The target is a thermonuclease family protein from Mesorhizobium, or possibly one domain of it. The binder is a helical minibinder of 92 residues.

Target sequence: MTIGVLAFATPKVPKAVPKLAEIKDIKGRLTVLTANSFEVDGTSIVLCGVRPSGTTSAEKVAHSVRLSYENAYVKCKPVGGGTPCDGKTVATLGRFIVAQCKIDGALDLATALTESGFLCGTIPVYKSC

Starting binder: SLKSLIERIIKRFKKIIRAVSKGVSKWQRRKFRSLLRYAEEILRRLGEMSEEEREDALIEMRFLLGYLIFRAKYIRRERERERERERERERE

Computed backbone of the complex, before any changes:
């Protein structure tokens, strides 16, 4: 008499894709990758709602952002994790997490970068060029 | 001249940094010093630069000036919010 055979014949279950609400805030010292993308605690981040101007070399803009913000302490909230940038932007761009980040818990990084003239807003909350 | 323009921008950097240096974090002071050092290096090397390099340097100095103006305004606003909170406590 064989009992318990049922538990072991299931097909391989695909890994669930994590929901946006399950992606935790990303905190740490920021490393500048480009003018609008960073590494924070091993996670690659791209800022939601902003773009380079296109009138200045991307490398020169990134160098200036690095001079200004390298190693700032940030907390980044992914799109859909309570910070729905424009309601239309997807939560990932390749291996990058699309997020909004705050410096020292208070200053929104995209706001700082657009108000300072490094980047251009692509949504109404950020200063356009 | 480009040299005198960059010299004026550097003087403005120093004025802004001096005006807000009290009460900023150690990290922020290091960033200000690093920015000023970088700007002074641009000025020192200006005679060695091609015309294209000089234009790029001016663009970058504009970015850094924009950064300093924004950070100074932000720091001043945070100081004023702290003073307002203290005044509200004192009215009780």
């Amino acid at each position: 008499m064989t009992i318990g055979v049922l538990a072991f014949a299931t097909p391989k279950v695909p890994k669930a894709v994590p929901k946006l609400a399950e992606i935790k805030d990303i905190k740490g010292r920021l490393t500048v990758l480009t003018a609008n993308s960073f590494e924070v605690d091993g996670t690659s981040i791209v800022l939601c709602g902003v773009r380079p101007s296109g009138t200045t070399s991307a490398e020169k803009v990134a160098h200036s952002v690095r001079l200004s913000y390298e190693n700032a302490y940030v907390k980044c909230k992914p799109v859909g994790g309570g910070t729905p940038c424009d309601g239309k932007t997807v939560a990932t761009l390749g291996r990058f997490i699309v997020a909004q980040c705050k410096i020292d818990g208070a200053l929104d990084l995209a706001t700082a970068l657009t108000e300072s003239g490094f980047l251009c807003g692509t949504i109404p909350v950020y200063k356009s060029c | 001249s480009l040299k005198s323009l960059i010299e004026r921008i550097i003087k403005r950097f120093k004025k802004i940094i001096r005006a807000v240096s009290k009460g900023v974090s150690k990290w922020q002071r290091r960033k200000f010093r690093s920015l000023l050092r970088y700007a002074e290096e641009i000025l020192r090397r200006l005679g060695e630069m091609s015309e294209e390099e000089r234009e790029d340097a001016l663009i970058e100095m504009r970015f850094l000036l924009g950064y300093l103006i924004f950070r100074a305004k932000y720091i001043r606003r945070e100081r004023e919010r702290e003073r307002e909170r203290e005044r509200e406590r004192e009215r009780e």

The site centres on a target helix carrying K60, H63, S64, L67, S68 and Y69. Around it lie loop residues T56 and F118, strand residues N71, A72 and L107, and another helical stretch with A112, E115 and S116. At the start, the binder's second helix presents W27, K31, L35 and Y38, and its third presents D56, E60, F63, L64, Y67, F70 and Y74.

All structures and outcomes here come from computation, with no affinity measured. Each design is built on and compared with the incumbent, the best so far, and replacements always refer to the binder.

## Design 1

With L64F and F70L, the design underperforms the starting binder by a wide margin in silico. Binder L64 originally rests against target S64 and L67, while binder F70 covers target L107, A112, E115 and S116. The variant has no reliable predicted placement, so its contacts are unknown. One side chain grows and the other shrinks, and either could upset the fit.

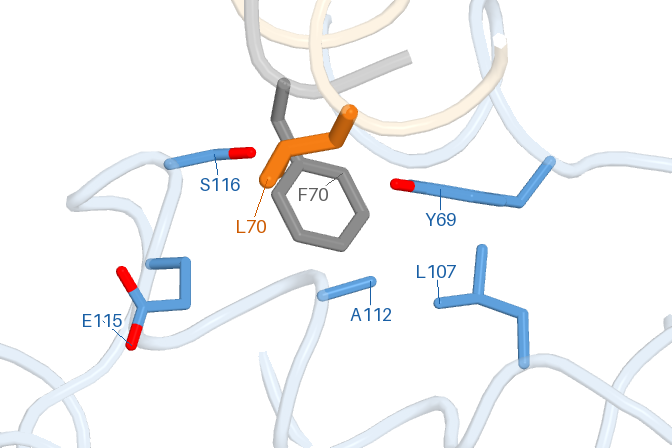
F70L beside target L107, A112, E115 and S116, with the old side chain gray, the new one orange and the target blue. Only one of the repeated predictions is pictured each time, with dashes for its possible hydrogen bonds; only those that persist from model to model count as bonds in the text.

## Design 2

S34A with I59V outperforms the incumbent in silico. Binder position 34 has no lasting contact with the target as serine or alanine, and position 59 only grazes target T56 as isoleucine or valine. The contacts do not explain the gain, although alanine generally suits a helix better than serine. Both replacements are carried forward.

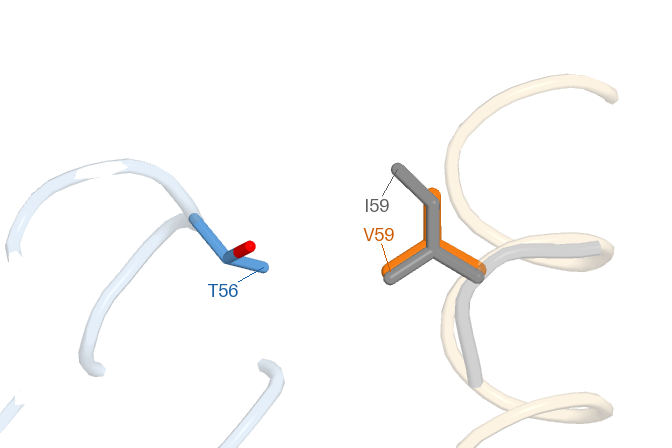
I59V near target T56.

## Design 3

The pair L64Y and Y74D underperforms in silico, and the variant cannot be placed with confidence. Tyrosine brings a bulky ring where binder L64 meets target S64 and L67. Aspartate puts a short, charged group where the ring of binder Y74 meets the nonpolar target L107. Either mismatch could be responsible.

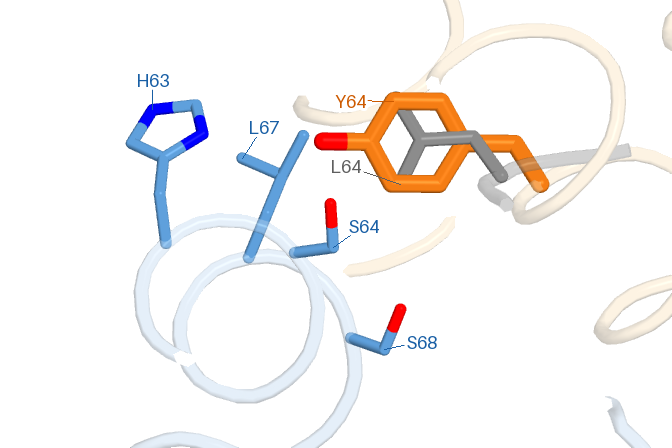
L64Y with target H63, S64, L67 and S68.

## Design 4

Combining K31I and F63H gives a design that badly underperforms in silico. In the incumbent, binder K31 hydrogen-bonds to the backbone of target R66, L67 and E70, which an isoleucine side chain cannot do. Binder F63 lies against target T56, V61, S64 and F118, a partly nonpolar patch that may suit histidine less well. No dependable pose emerges, and the two effects cannot be separated.

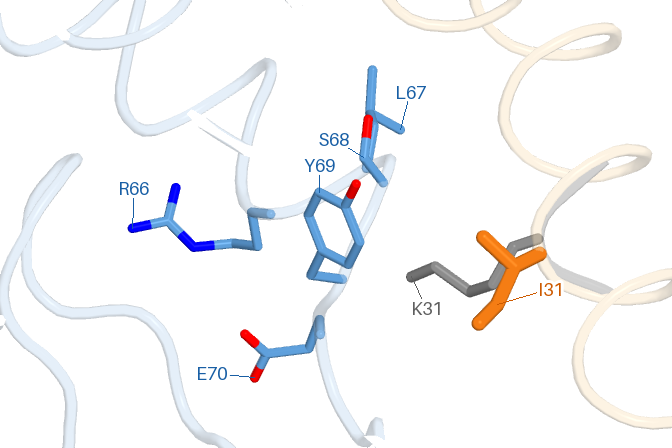
K31I, laid onto the earlier design's pose, near target R66, L67 and E70.

## Design 5

K31Q and F70Y together fall far short of the incumbent in silico, leaving the binder's position uncertain. Glutamine can donate hydrogen bonds, but lacks the reach and charge that binder K31 offers the target backbone. Tyrosine keeps the ring of binder F70 but adds a hydroxyl to accommodate near target L107 and A112. Even conservative replacements can be costly as a pair.

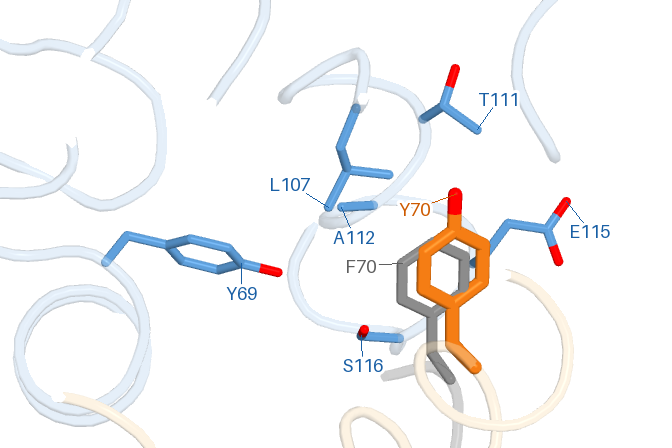
F70Y with target L107, A112, E115 and S116.

## Design 6

D56H alone underperforms heavily in silico. Binder D56 forms a salt bridge with target K60, and histidine has no negative charge to offer that lysine. The variant has no trustworthy pose. Losing the charge pair is a reasonable explanation, though the bulkier ring may also contribute.

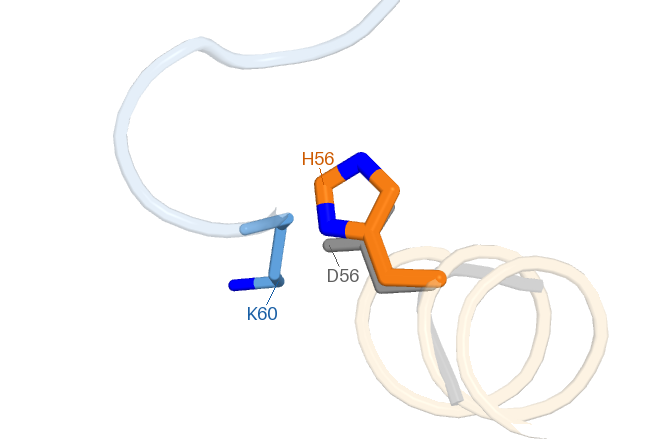
D56H, laid onto the earlier design's pose, beside target K60.

## Design 7

W27Q with F63L performs about level with the incumbent in silico. Binder W27 lies across target Y69, N71 and A72 and hydrogen-bonds to the backbone of E70, whereas glutamine merely brushes target R29. Leucine at binder position 63 keeps target V61, S64 and F118 but gives up T56.

Elsewhere, binder L35 gains contact with target L67, and binder K31 loses its bond to the backbone of target R66. The tryptophan seems less essential than its contacts suggest, unless the other changes compensate. Neither replacement is kept.

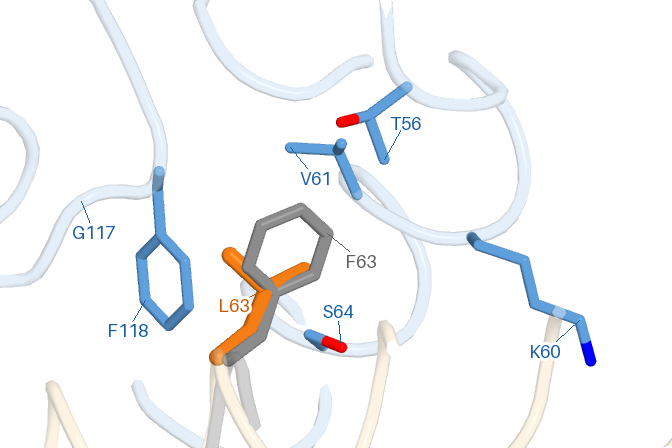
F63L with target T56, V61, S64 and F118.

## Design 8

A design carrying L64T and Y67L underperforms by a large margin in silico. Threonine offers less nonpolar surface than binder L64 to target L67, and leucine lacks the broad ring that binder Y67 sets against target S68, Y69 and F118. Thinning both neighbours may leave the centre of the interface underfilled, but there is no reliable pose in which to check.

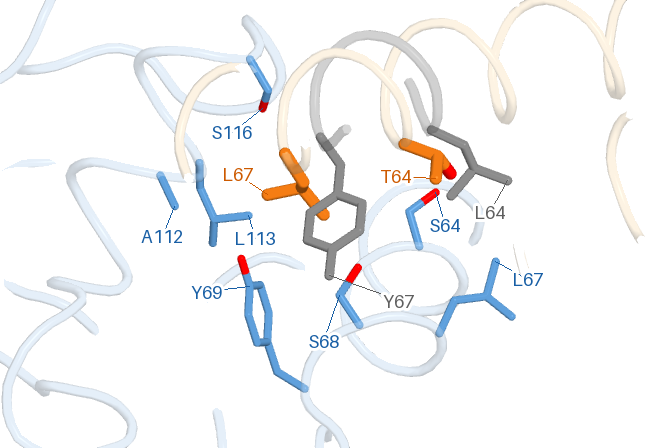
Y67L and L64T near target S64, L67, S68 and Y69.

## Design 9

On its own, Y67K severely underperforms in silico, and the predicted pose becomes unreliable. A flexible, charged chain replaces the ring that lies against target Y69 and F118. Because nothing else changes, the loss belongs to this replacement, and it suggests that these aromatic target residues favor a large, uncharged partner.

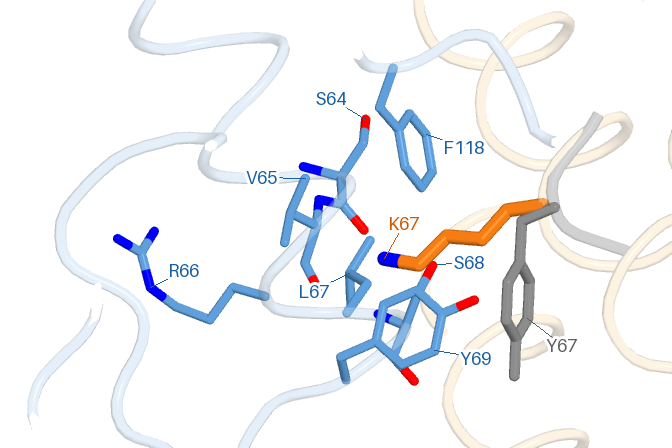
Y67K, laid onto the earlier design's pose, near target S68, Y69 and F118.

## Design 10

The incumbent far outperforms the K31Y and F70H variant in silico. Tyrosine is a rigid substitute for the lysine that reaches the backbone of target R66, L67 and E70. Histidine is more polar than the phenylalanine that covers target L107 and A112. With no credible placement for the variant, either remains a possible cause.

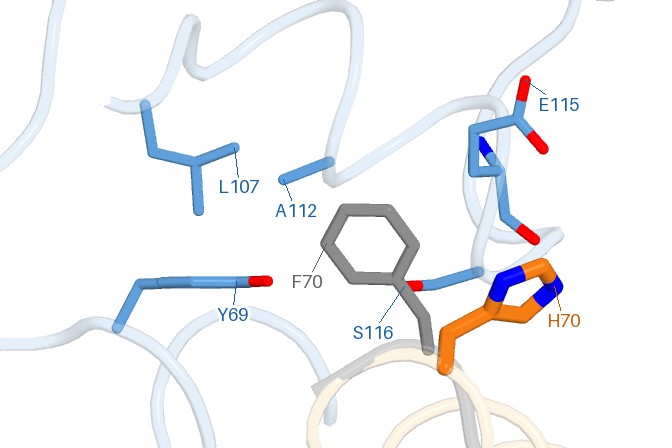
F70H, laid onto the earlier design's pose, near target L107, A112, E115 and S116.

## Design 11

K31F plus Y38L underperforms sharply in silico, again without a settled pose. Phenylalanine cannot supply the hydrogen bonds of binder K31, and leucine may not span target H63 and L67 as binder Y38 does. Every design so far that replaces K31 fares poorly, which hints that the lysine matters, but each also carries a second replacement.

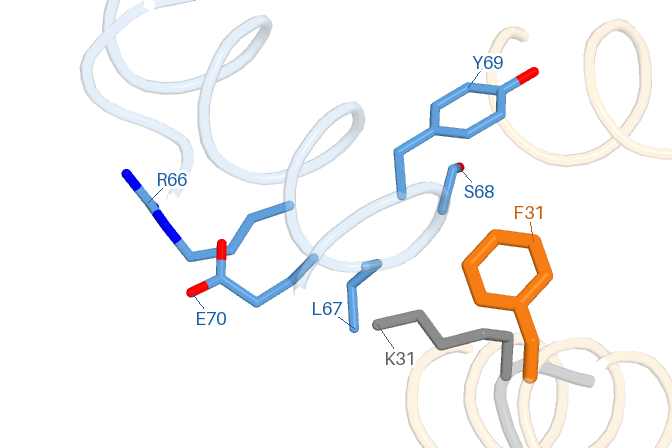
K31F, laid onto the earlier design's pose, near target R66, L67 and E70.

## Design 12

With F70V and R71A, the design greatly underperforms in silico. Valine is much smaller than the ring that reaches target L107, A112, E115 and S116, while alanine removes an arginine that only skims target L107. The variant's pose is unresolved. It is tempting to blame the residue with the richer contacts, but a paired change cannot establish that.

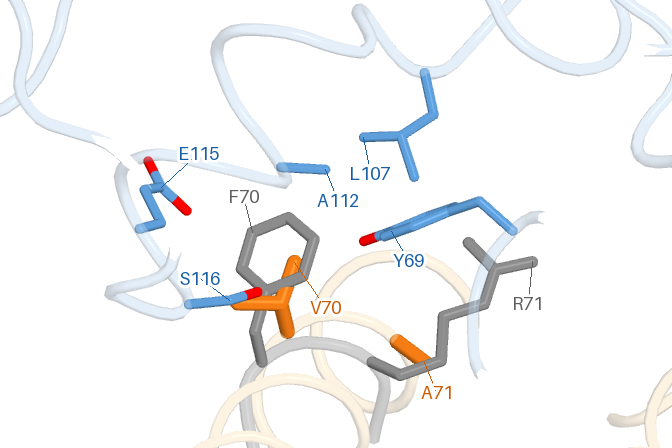
F70V and R71A near target L107, A112, E115 and S116.

## Design 13

The single replacement G66N outperforms the incumbent in silico. Binder G66 has no side chain and scarcely reaches target S116, whereas asparagine makes steady contact with it. A small polar group plausibly fills spare room beside the serine, and removing glycine may also steady the helix. G66N joins S34A and I59V in the new incumbent.

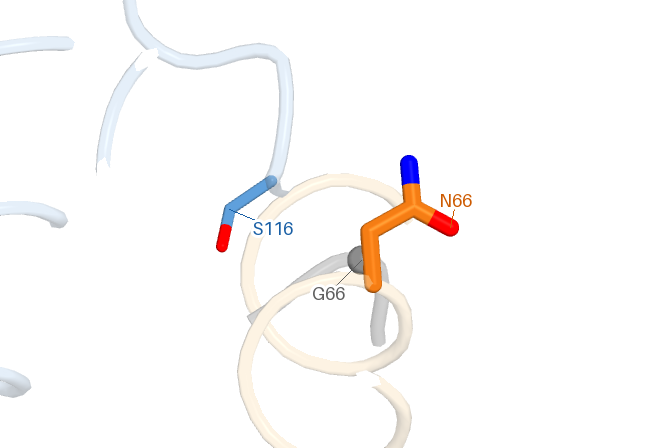
G66N beside target S116.

## Design 14

F63H with Y67F underperforms markedly in silico. Phenylalanine at binder position 67 preserves the contacts with target S68, Y69 and F118. Histidine at 63 keeps target F118 but loses T56, V61 and S64.

Binder K31 and L64 also stop resting on target L67, while binder L35, R71 and Y74 gain contacts with target L67, L107 and A106, respectively. Both designs containing F63H fare badly, so its polarity is a suspect, although the missing tyrosine hydroxyl could matter here too.

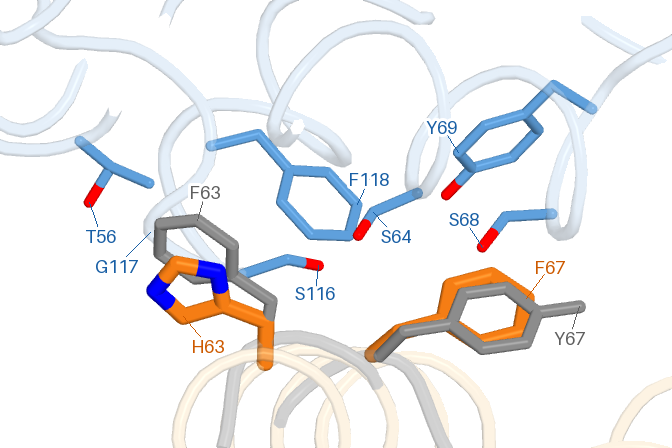
F63H and Y67F with target T56, S64, S68, Y69 and F118.

## Design 15

E60Q together with F63L outperforms the incumbent by a wide margin in silico. In the incumbent, binder E60 only lightly touches target K60, H63 and S64. Glutamine hydrogen-bonds to the backbone of K60 and to H63 and S64. Its amide can donate as well as accept hydrogen bonds, whereas a charged glutamate only accepts them.

Leucine at binder position 63 retains target F118 but leaves T56, V61 and S64, and binder V59 now settles against T56. These are the same contacts that histidine loses in design 14, so their loss alone does not explain that result. The new hydrogen bonds are an attractive reason for the gain, but neither replacement is tested alone. Both are carried forward.

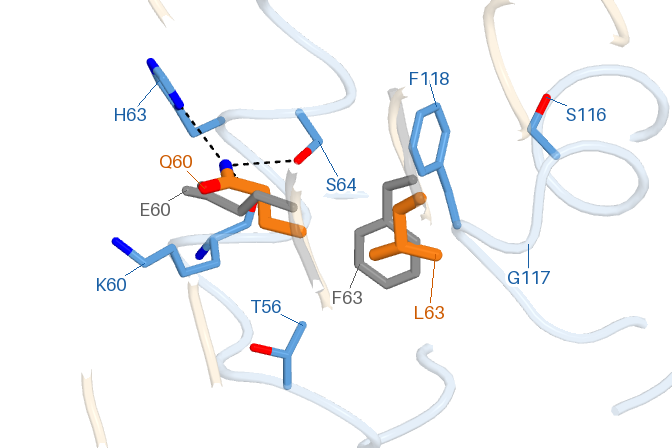
F63L and E60Q with target T56, K60, H63, S64 and F118.

## Design 16

A34L and L64F yield a design that underperforms in silico. Binder position 34 just grazes target L67 before and after, and phenylalanine at 64 meets target S64 and L67 as leucine does. However, binder Q60 loses its hydrogen bond to target H63, while binder D56 gains contact with target K60. The added bulk may shift the helix enough to disturb the nearby polar contacts.

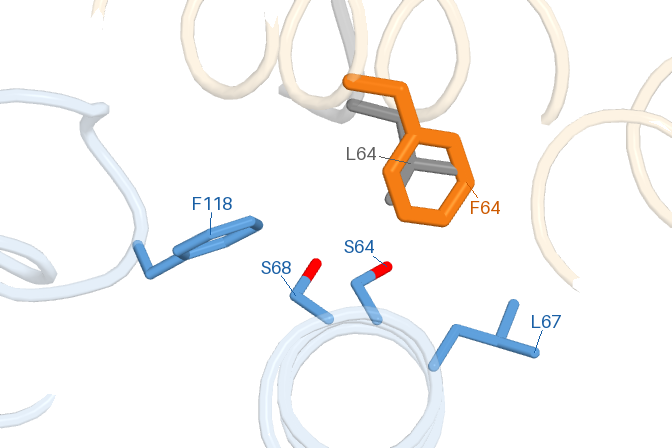
L64F with target S64, L67, S68 and F118.

## Design 17

Y74K, made alone, underperforms drastically in silico and leaves no dependable pose. Binder Y74 rests on target L107 at one end of the interface. Designs with aspartate and lysine here both lose ground, which suggests that this leucine favors a ring or other nonpolar surface over either charge.

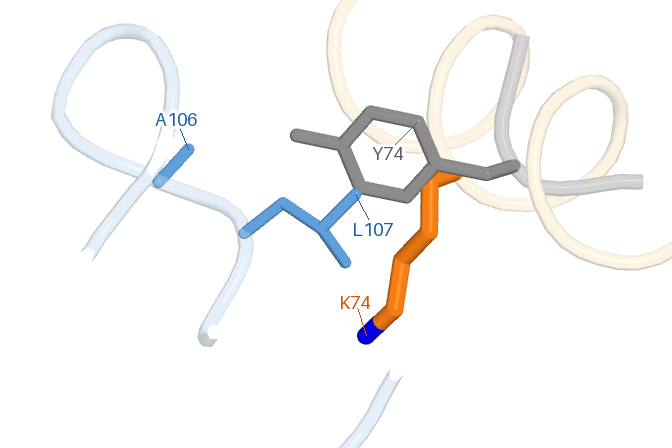
Y74K near target A106 and L107.

## Design 18

In silico, V59P underperforms the incumbent by a long way. Binder V59 contacts target T56 from within the third helix. Proline lacks the backbone hydrogen that a helix needs and tends to kink it. The variant cannot be placed reliably, perhaps because a kink would displace binder Q60 and its neighbours.

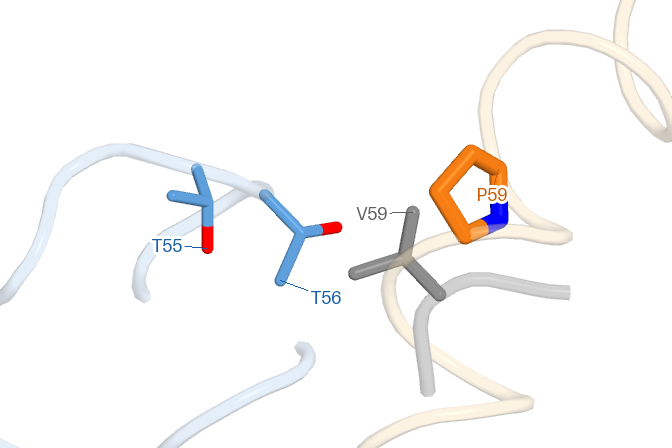
V59P, laid onto the earlier design's pose, near target T55 and T56.

## Design 19

A57T with F70V roughly matches the incumbent in silico. Threonine at binder position 57 lightly touches target K60, where alanine has no steady contact. Valine at 70 keeps target E115 but loses L107 and A112. Meanwhile, binder K73 forms a salt bridge with target E115, and binder D56 and V59 gain contacts with target K60 and T55, respectively.

These gains may offset the missing ring. F70V also appears in design 12, so its effect seems to depend on the accompanying residues. Neither replacement is kept.

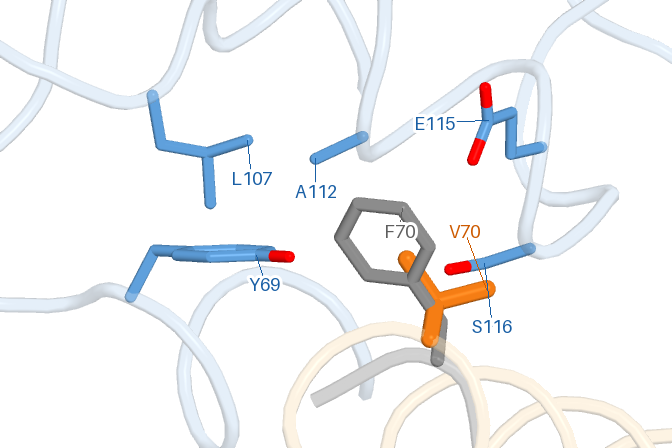
F70V near target L107, A112 and E115.

## What the target favors

The best overall is design 15, which carries S34A, I59V, E60Q, F63L and G66N. It far outperforms the starting binder in silico, and its interface is predicted with confidence.

Final binder: SLKSLIERIIKRFKKIIRAVSKGVSKWQRRKFRALLRYAEEILRRLGEMSEEEREDALVQMRLLLNYLIFRAKYIRRERERERERERERERE

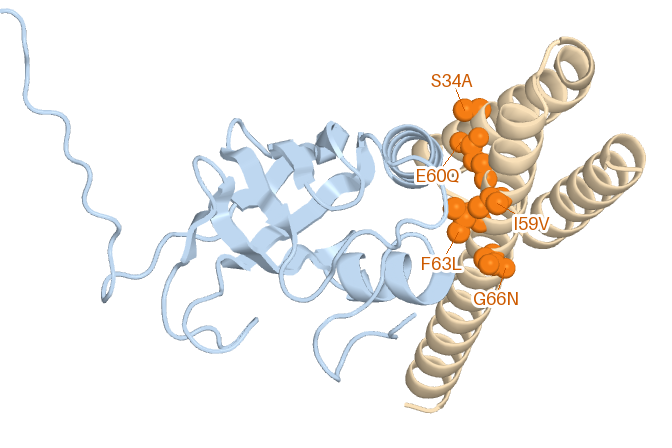
The final complex, with the target pale blue, the binder pale orange and side chains that differ from the start as orange spheres.

The predictions favor a largely nonpolar face on the binder's third helix. Its main features are leucine at 63 against target F118, leucine at 64 against target S64 and L67, an aromatic ring at 67 against target Y69 and F118, and tyrosine at 74 against target L107. Phenylalanine at 70 extends this face, though valine is tolerated in one setting.

Around it, the predictions favor well-placed polar groups: glutamine at 60 for target K60, H63 and S64, asparagine at 66 for target S116, and lysine at 31 for the target backbone near R66. Binder W27 and Y38 add contacts on the second helix, although W27 appears replaceable.

The clearest things to avoid, each tested alone, are lysine at binder positions 67 or 74, proline at 59, and histidine at 56, even though the D56 salt bridge is absent from the final model. Paired replacements also caution, less firmly, against histidine at 63, aromatic rings or threonine at 64, and giving up the lysine at 31.